The binder, an antibody Fv, covers a patch of helices and adjoining loops on a helix-turn-helix transcriptional regulator from Mammaliicoccus, a surface that mixes acidic, polar and hydrophobic side chains. Every structure and binding outcome here is a prediction, with no affinity measurement behind it.

Target sequence: MEIYKYICYELRLIRKDKKLTLADVSNDVDISVPYLGTIERGDKKTTGLMVVLNLAKYYDVDFKDLVRNAELRMEIEKTLEE

Starting Fv: VH: QVQLVQSGAEVKKPGESVKVSCKASGYTFTSYSIHWVRQAPGQGLEWMGWIRAHIDTSQYNEKFKGRVTITADKSTSTAYMELSSLRSEDTAVYYCARNDHGFAYWGQGTTVTVSS VL: DIQMTQSPSSLSASVGDRVTITCKASQNEHAKLAWYQQKPGKAPKLLISSATTLQSGVPSRFSGSGSGTDFTLTISSLQPEDFATYFCQQSYFGPSTFGQGTKVEIK

Residues are numbered sequentially along each chain, not by an antibody scheme. Each design is built on and compared with the reference, the best design so far, which is initially the starting Fv.

## Design 1: CDR-H2

What follows from heavy R52->H + H54->D + I55->Y? Heavy R52 forms a salt bridge with target D28 and hydrogen-bonds to the D24 backbone. Heavy H54 bonds to target K18's backbone, and heavy I55 rests against target K18 and L20.

Predicted affinity is far lower, and no reliable pose emerges. Removing a cation and adding an acid near the target's aspartates probably costs binding, though the swaps cannot be separated.

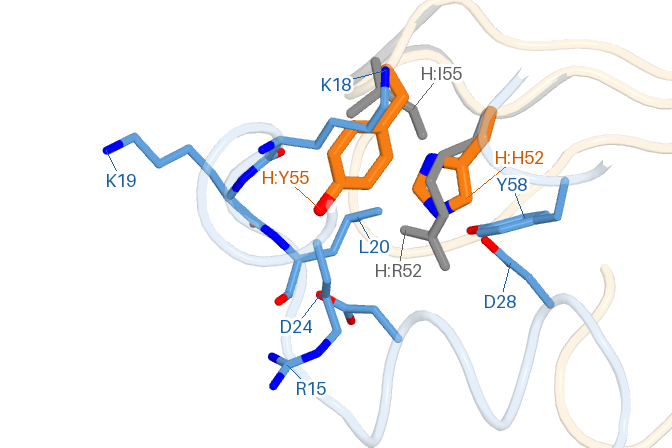
Heavy R52->H and I55->Y are overlaid on the earlier pose near target K18, L20, D24 and D28, with old side chains gray, new ones orange and target residues blue. In every panel, a dashed line is a polar contact in that particular model; the text follows the consensus of the predictions, so the two can differ.

## Design 2: Across both chains

How does heavy Y32->P + heavy I55->G + light F93->Q fare? Heavy Y32 grazes target N27, and heavy I55 meets target K18 and L20. Light F93 lies against target V29, I31, V51, N54 and L55, sharing a backbone hydrogen bond with V29.

The trio is predicted to diminish binding sharply, leaving the pose uncertain. Lost hydrophobic surface could be responsible, as could loops reshaped by proline and glycine.

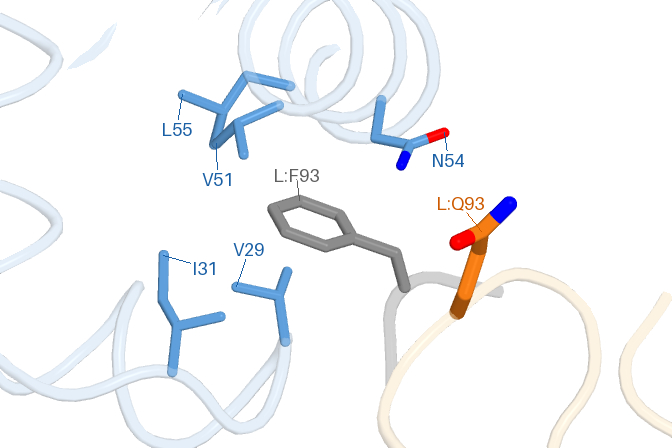
Light F93->Q is overlaid on the earlier pose beside target V29, I31, V51, N54 and L55.

## Design 3: Light 92

Light Y92 leans on target I31. What does light Y92->W do?

It is predicted to be tolerated, without gain, so the reference stands. Tryptophan leans on the same isoleucine, and its larger ring apparently finds nothing more to grip.

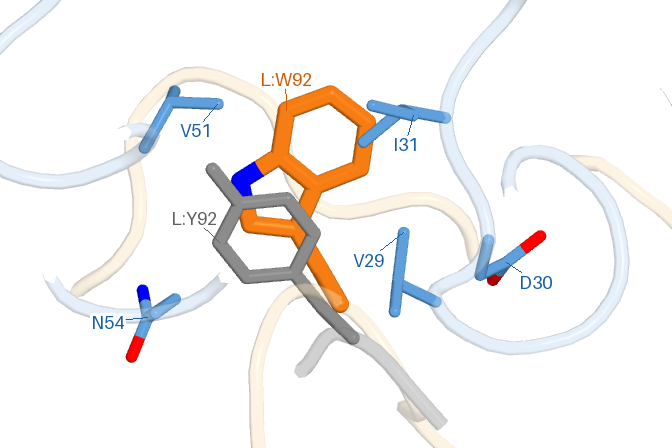
Light Y92->W is shown with target V29, D30 and I31.

## Design 4: Heavy 57

Heavy T57 only brushes target Y58. What about heavy T57->K?

This swap is predicted to boost binding, and the design becomes the reference. Lysine lies along target Y58, hydrogen-bonds to its backbone and forms a salt bridge with target D60. Elsewhere, heavy H101 gains a hydrogen bond to target D30, while heavy I55 leaves target K18. Better reach toward the tyrosine is a likely benefit.

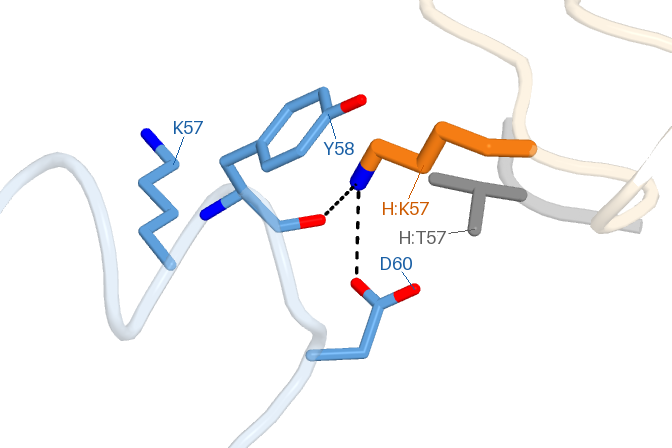
Heavy T57->K is shown with target K57, Y58 and D60.

## Design 5: Charges in three loops

What comes of heavy R52->I + heavy D100->K + light Y92->D? Heavy R52 engages target D24 and D28, heavy D100 skims target N27, and light Y92 covers target I31.

The design underperforms badly in silico and has no dependable pose. Isoleucine cannot reproduce arginine's polar bonds, and the new aspartate may repel target D30, but neither cause is isolated.

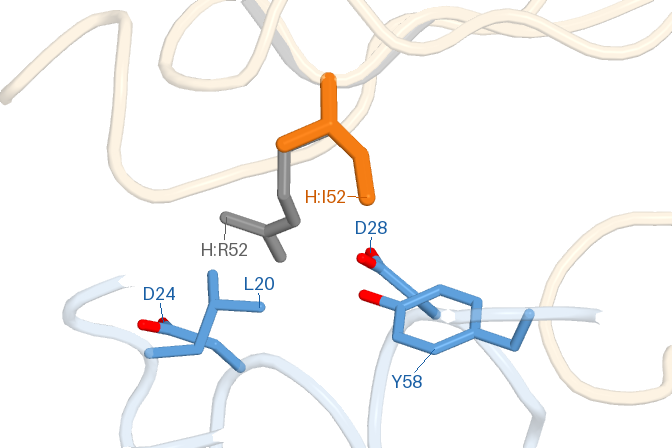
Heavy R52->I is overlaid on the earlier pose near target L20, D24, D28 and Y58.

## Design 6: Light 92

How does light Y92->H alter binding, given the tyrosine's contact with target I31?

Predicted affinity hardly moves, and the reference is kept. Histidine gives up I31 and just grazes target N54. The hydrogen bonds from heavy H101 to target D30 and from light F93 to target V29 also disappear. The tyrosine's packing seems to contribute little.

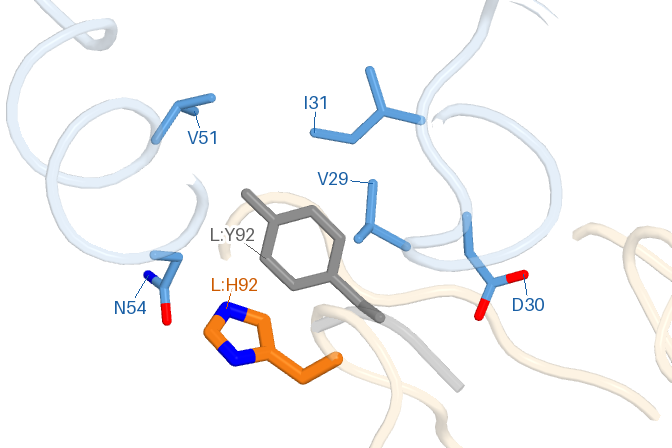
Light Y92->H is shown with target D30, I31 and N54.

## Design 7: CDR-H2 and CDR-L3

What happens with heavy R52->I + light Y92->D + light F93->L? The old residues contact, respectively, target D24 and D28, target I31, and the target cluster of V29, V51, N54 and L55.

The combination is predicted to be severely damaging, with no trustworthy pose. It shares two swaps with design 5, so the leucine cannot be judged separately.

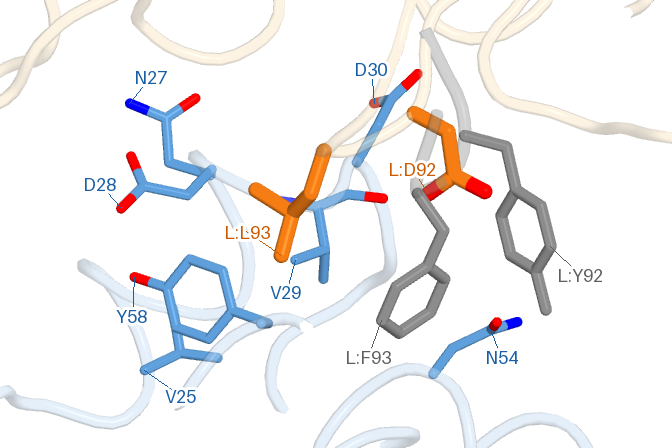
Light Y92->D and F93->L are overlaid on the earlier pose near target V29, D30, N54 and Y58.

## Design 8: Heavy 52

Heavy R52 pairs with target D28 and bonds to target D24's backbone. How does heavy R52->K compare?

It is expected to hurt greatly, and the pose becomes unreliable. Positive charge alone appears insufficient. Arginine's flat guanidinium can donate hydrogen bonds to separate partners in a geometry that lysine's shorter side chain probably cannot match.

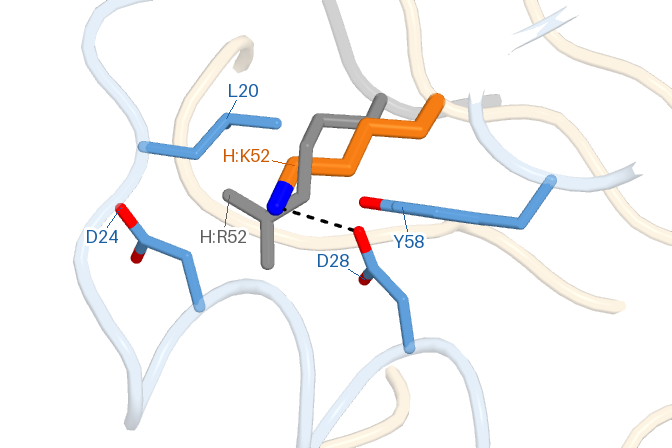
Heavy R52->K is shown with target L20, D24, D28 and Y58.

## Design 9: Light 93

Light F93 nestles among target V29, V51, N54 and L55. What is the effect of light F93->I?

Predicted affinity is much lower, with no convincing pose. Isoleucine is hydrophobic, but it is smaller and branches next to the backbone, so it probably cannot span this cluster as a ring does.

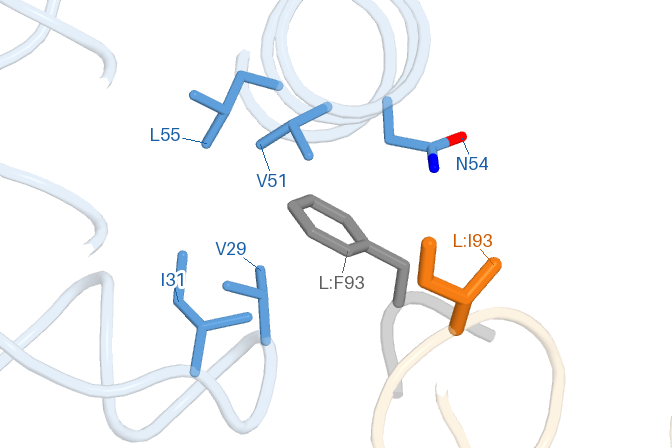
Light F93->I is overlaid on the earlier pose beside target V29, I31, V51, N54 and L55.

## Design 10: Light 93

And light F93->V, which replaces the same ring at target V29, V51, N54 and L55?

Valine underperforms by a wide margin in silico, again without a settled pose. One carbon smaller than isoleucine, it presumably leaves the cluster poorly covered too.

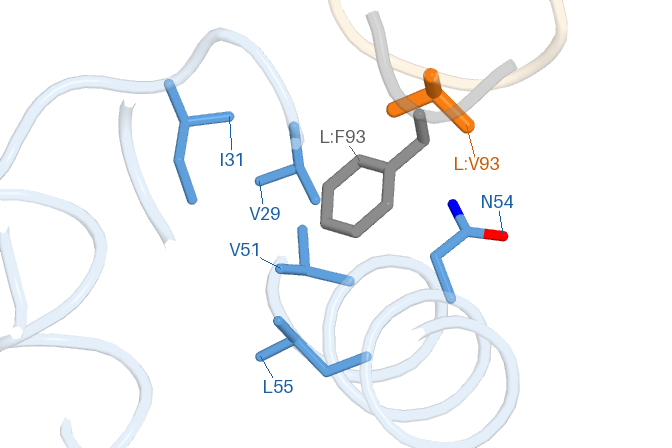
Light F93->V is overlaid on the earlier pose among target V29, V51, N54 and L55.

## Design 11: Heavy 57

Heavy K57 packs against and hydrogen-bonds to target Y58, and pairs with target D60. Where does heavy K57->I lead?

The swap is predicted to leave binding about level, and lysine stays. Isoleucine keeps only the Y58 packing. Heavy I55 regains target K18, while heavy H54 loses target L20 and heavy H101 loses target D30. Since lysine and isoleucine both cover the tyrosine, that contact may matter more than the salt bridge.

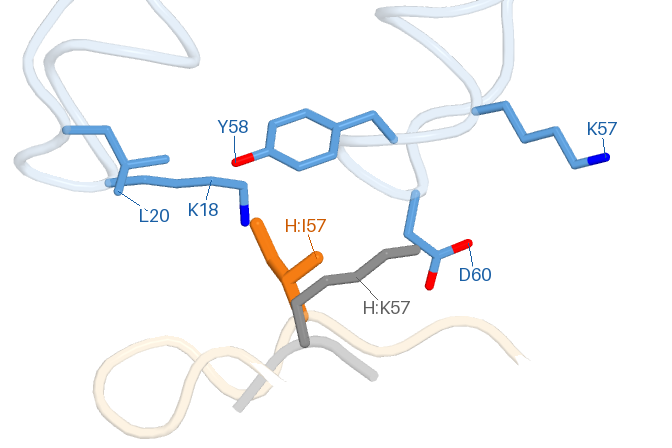
Heavy K57->I is shown with target K18, L20, Y58 and D60.

## Design 12: Light 93

What does light F93->N do where the ring meets target V29, V51, N54 and L55?

It is predicted to diminish binding drastically, and no credible pose is found. A small polar amide likely suits this mostly hydrophobic patch poorly, even with target N54 as a possible partner.

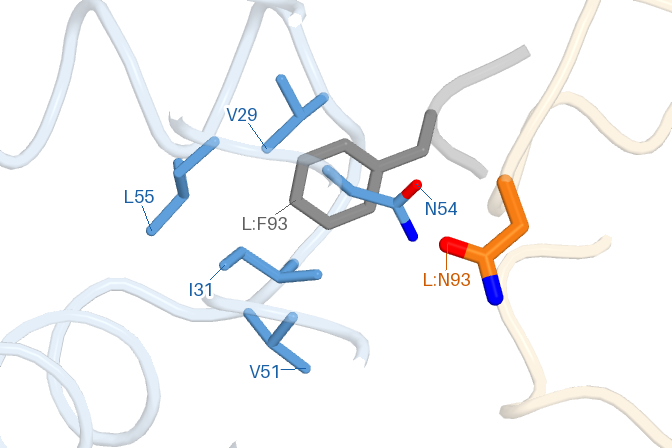
Light F93->N is overlaid on the earlier pose beside target V29, V51, N54 and L55.

## Design 13: Heavy 32

Heavy Y32 makes glancing contact with target N27. What about heavy Y32->L?

Leucine is predicted to be tolerated but is not carried forward. It touches N27 just as lightly, although heavy R52 loses its packing against target D28 and heavy H101 its bond to target D30. This peripheral position appears not to need a ring.

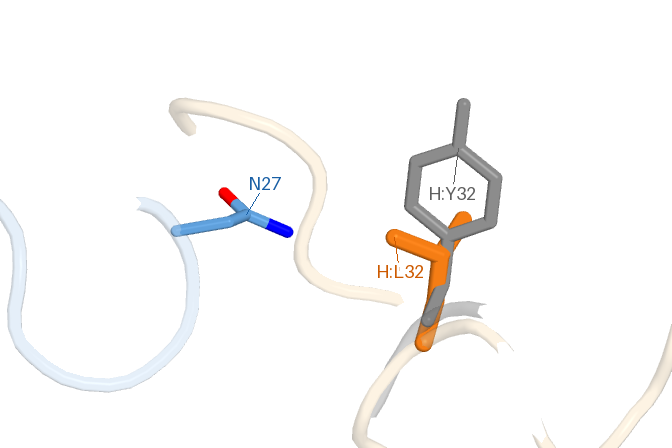
Heavy Y32->L is shown with target N27.

## Design 14: Heavy 50

Heavy W50 presses against target D28 and Y58. How does heavy W50->R fare?

It is expected to hurt substantially. Arginine scarcely reaches either residue and makes no salt bridge with D28. Heavy H54 also loses target K18 and L20, and heavy K57 stops packing against target Y58. The broad indole probably both supplies contact and helps seat CDR-H2.

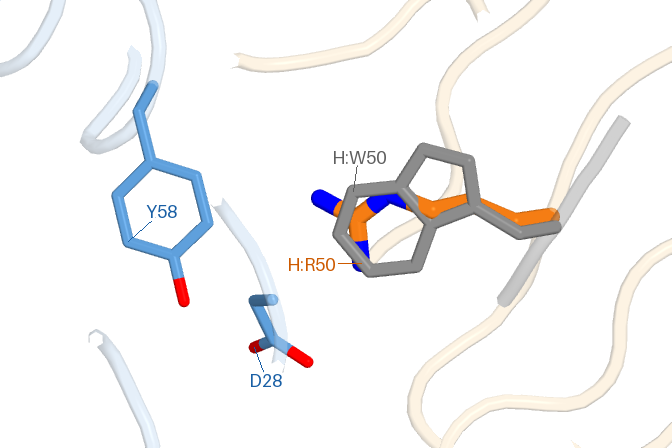
Heavy W50->R is shown with target D28 and Y58.

## Design 15: Heavy 31

Heavy S31 just reaches target D24. What follows from heavy S31->Y?

Predicted affinity is lower. Tyrosine finds no lasting target contact, and hydrogen bonds from heavy R52 to target D24 and heavy H101 to target D30 vanish. New contacts from heavy I55, heavy N99 and light K32 to target Y58, D30 and I31, respectively, do not compensate. The added bulk may shift the fit.

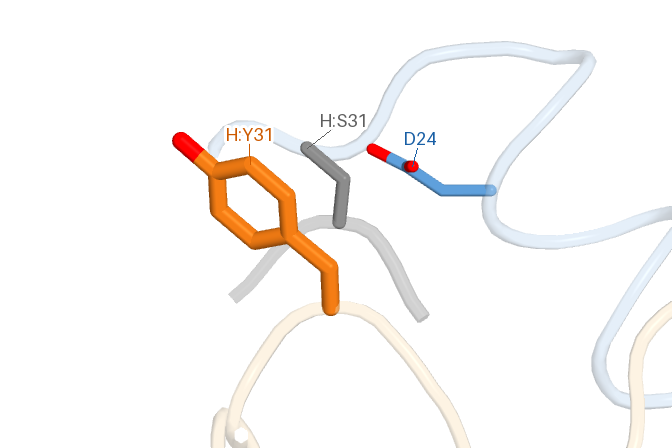
Heavy S31->Y is shown with target D24.

## Design 16: Three heavy loops

What results from heavy S31->G + K57->I + N99->K? Heavy S31 skims target D24, heavy K57 engages target Y58 and D60, and heavy N99 hydrogen-bonds with target N27.

The design performs on par in silico, leaving the reference unchanged. Heavy K99 keeps the N27 bonds, adds one to target D28's backbone and forms a salt bridge with target D30. Heavy G31 still skims target D24, and heavy I57 retains target Y58. However, heavy W50 and R52 stop packing against target D28, and the arginine loses its hydrogen bond to target D24. Gains and losses plausibly cancel.

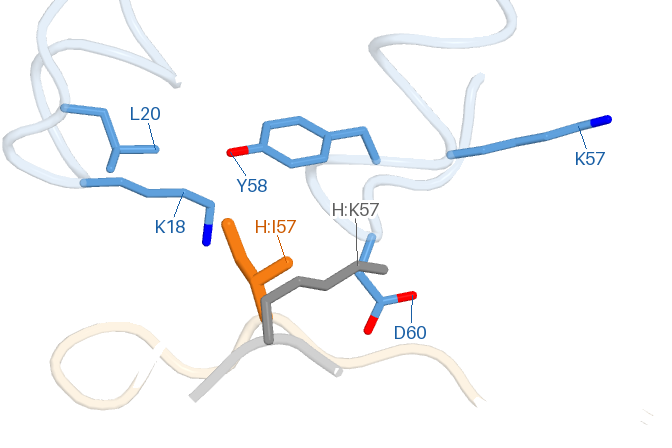
Heavy K57->I is shown with target K57, Y58 and D60.

## Design 17: CDR-L3

How does light Y92->H + F93->W + P95->L fare? Light Y92 rests on target I31, light F93 covers target V29, V51, N54 and L55, and light P95 has no persistent target contact.

The set is predicted to be advantageous and becomes the reference. Light W93 keeps phenylalanine's contacts and adds target I31. The backbones of light H92 and G94 hydrogen-bond to target D30, which light L95 grazes. Heavy N99 gains a bond to target N27, while heavy H101 loses its bond to target D30. Histidine alone makes little difference in design 6, so the larger ring, a loop freed of proline, or the combination may explain the gain.

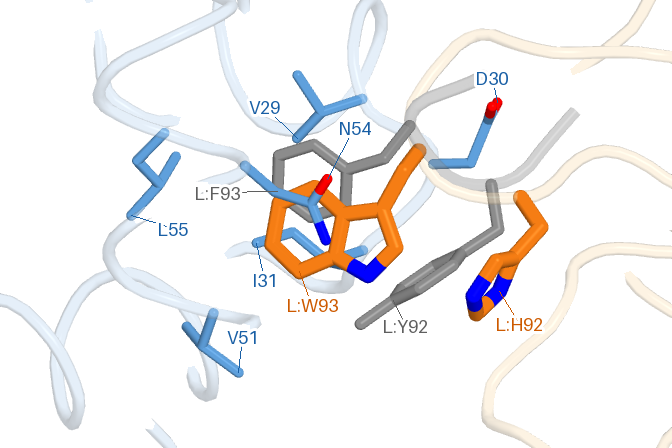
Light Y92->H and F93->W are shown with target V29, D30, I31, V51, N54 and L55.

## What the target favors

The best design overall is design 17, carrying heavy T57->K + light Y92->H + light F93->W + light P95->L. It far outperforms the starting Fv in silico, and its interface is modelled with confidence.

Final Fv: VH: QVQLVQSGAEVKKPGESVKVSCKASGYTFTSYSIHWVRQAPGQGLEWMGWIRAHIDKSQYNEKFKGRVTITADKSTSTAYMELSSLRSEDTAVYYCARNDHGFAYWGQGTTVTVSS VL: DIQMTQSPSSLSASVGDRVTITCKASQNEHAKLAWYQQKPGKAPKLLISSATTLQSGVPSRFSGSGSGTDFTLTISSLQPEDFATYFCQQSHWGLSTFGQGTKVEIK

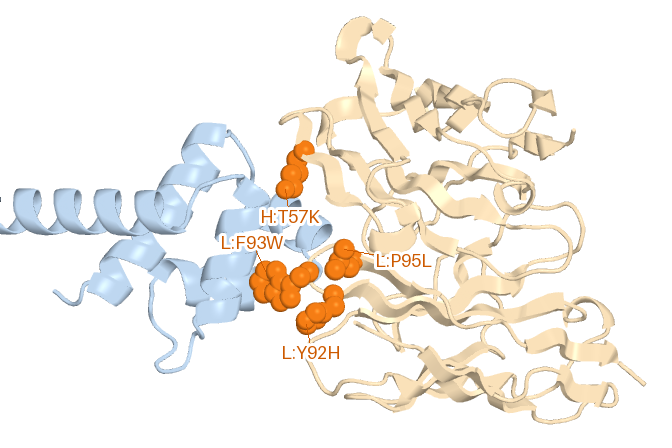
The whole final complex has the target in pale blue, the binder in pale orange and side chains that differ from the start as orange spheres.

The predictions favor three anchors: arginine at heavy 52 for target D24 and D28, tryptophan at heavy 50 against target D28 and Y58, and a large aromatic ring at light 93 over target V29, I31, V51, N54 and L55. Heavy 57 benefits from a side chain that covers target Y58, whether lysine or isoleucine. Heavy N99 and H101 hold target N27, and the CDR-L3 backbone meets target D30. Light 92 accepts several rings, and heavy 32 accepts leucine.

The predictions argue against small aliphatic or polar residues at light 93, tyrosine at heavy 31, arginine at heavy 50, and even lysine at heavy 52. Despite the target's aspartates, shape and hydrogen-bond geometry appear to count for more than positive charge alone.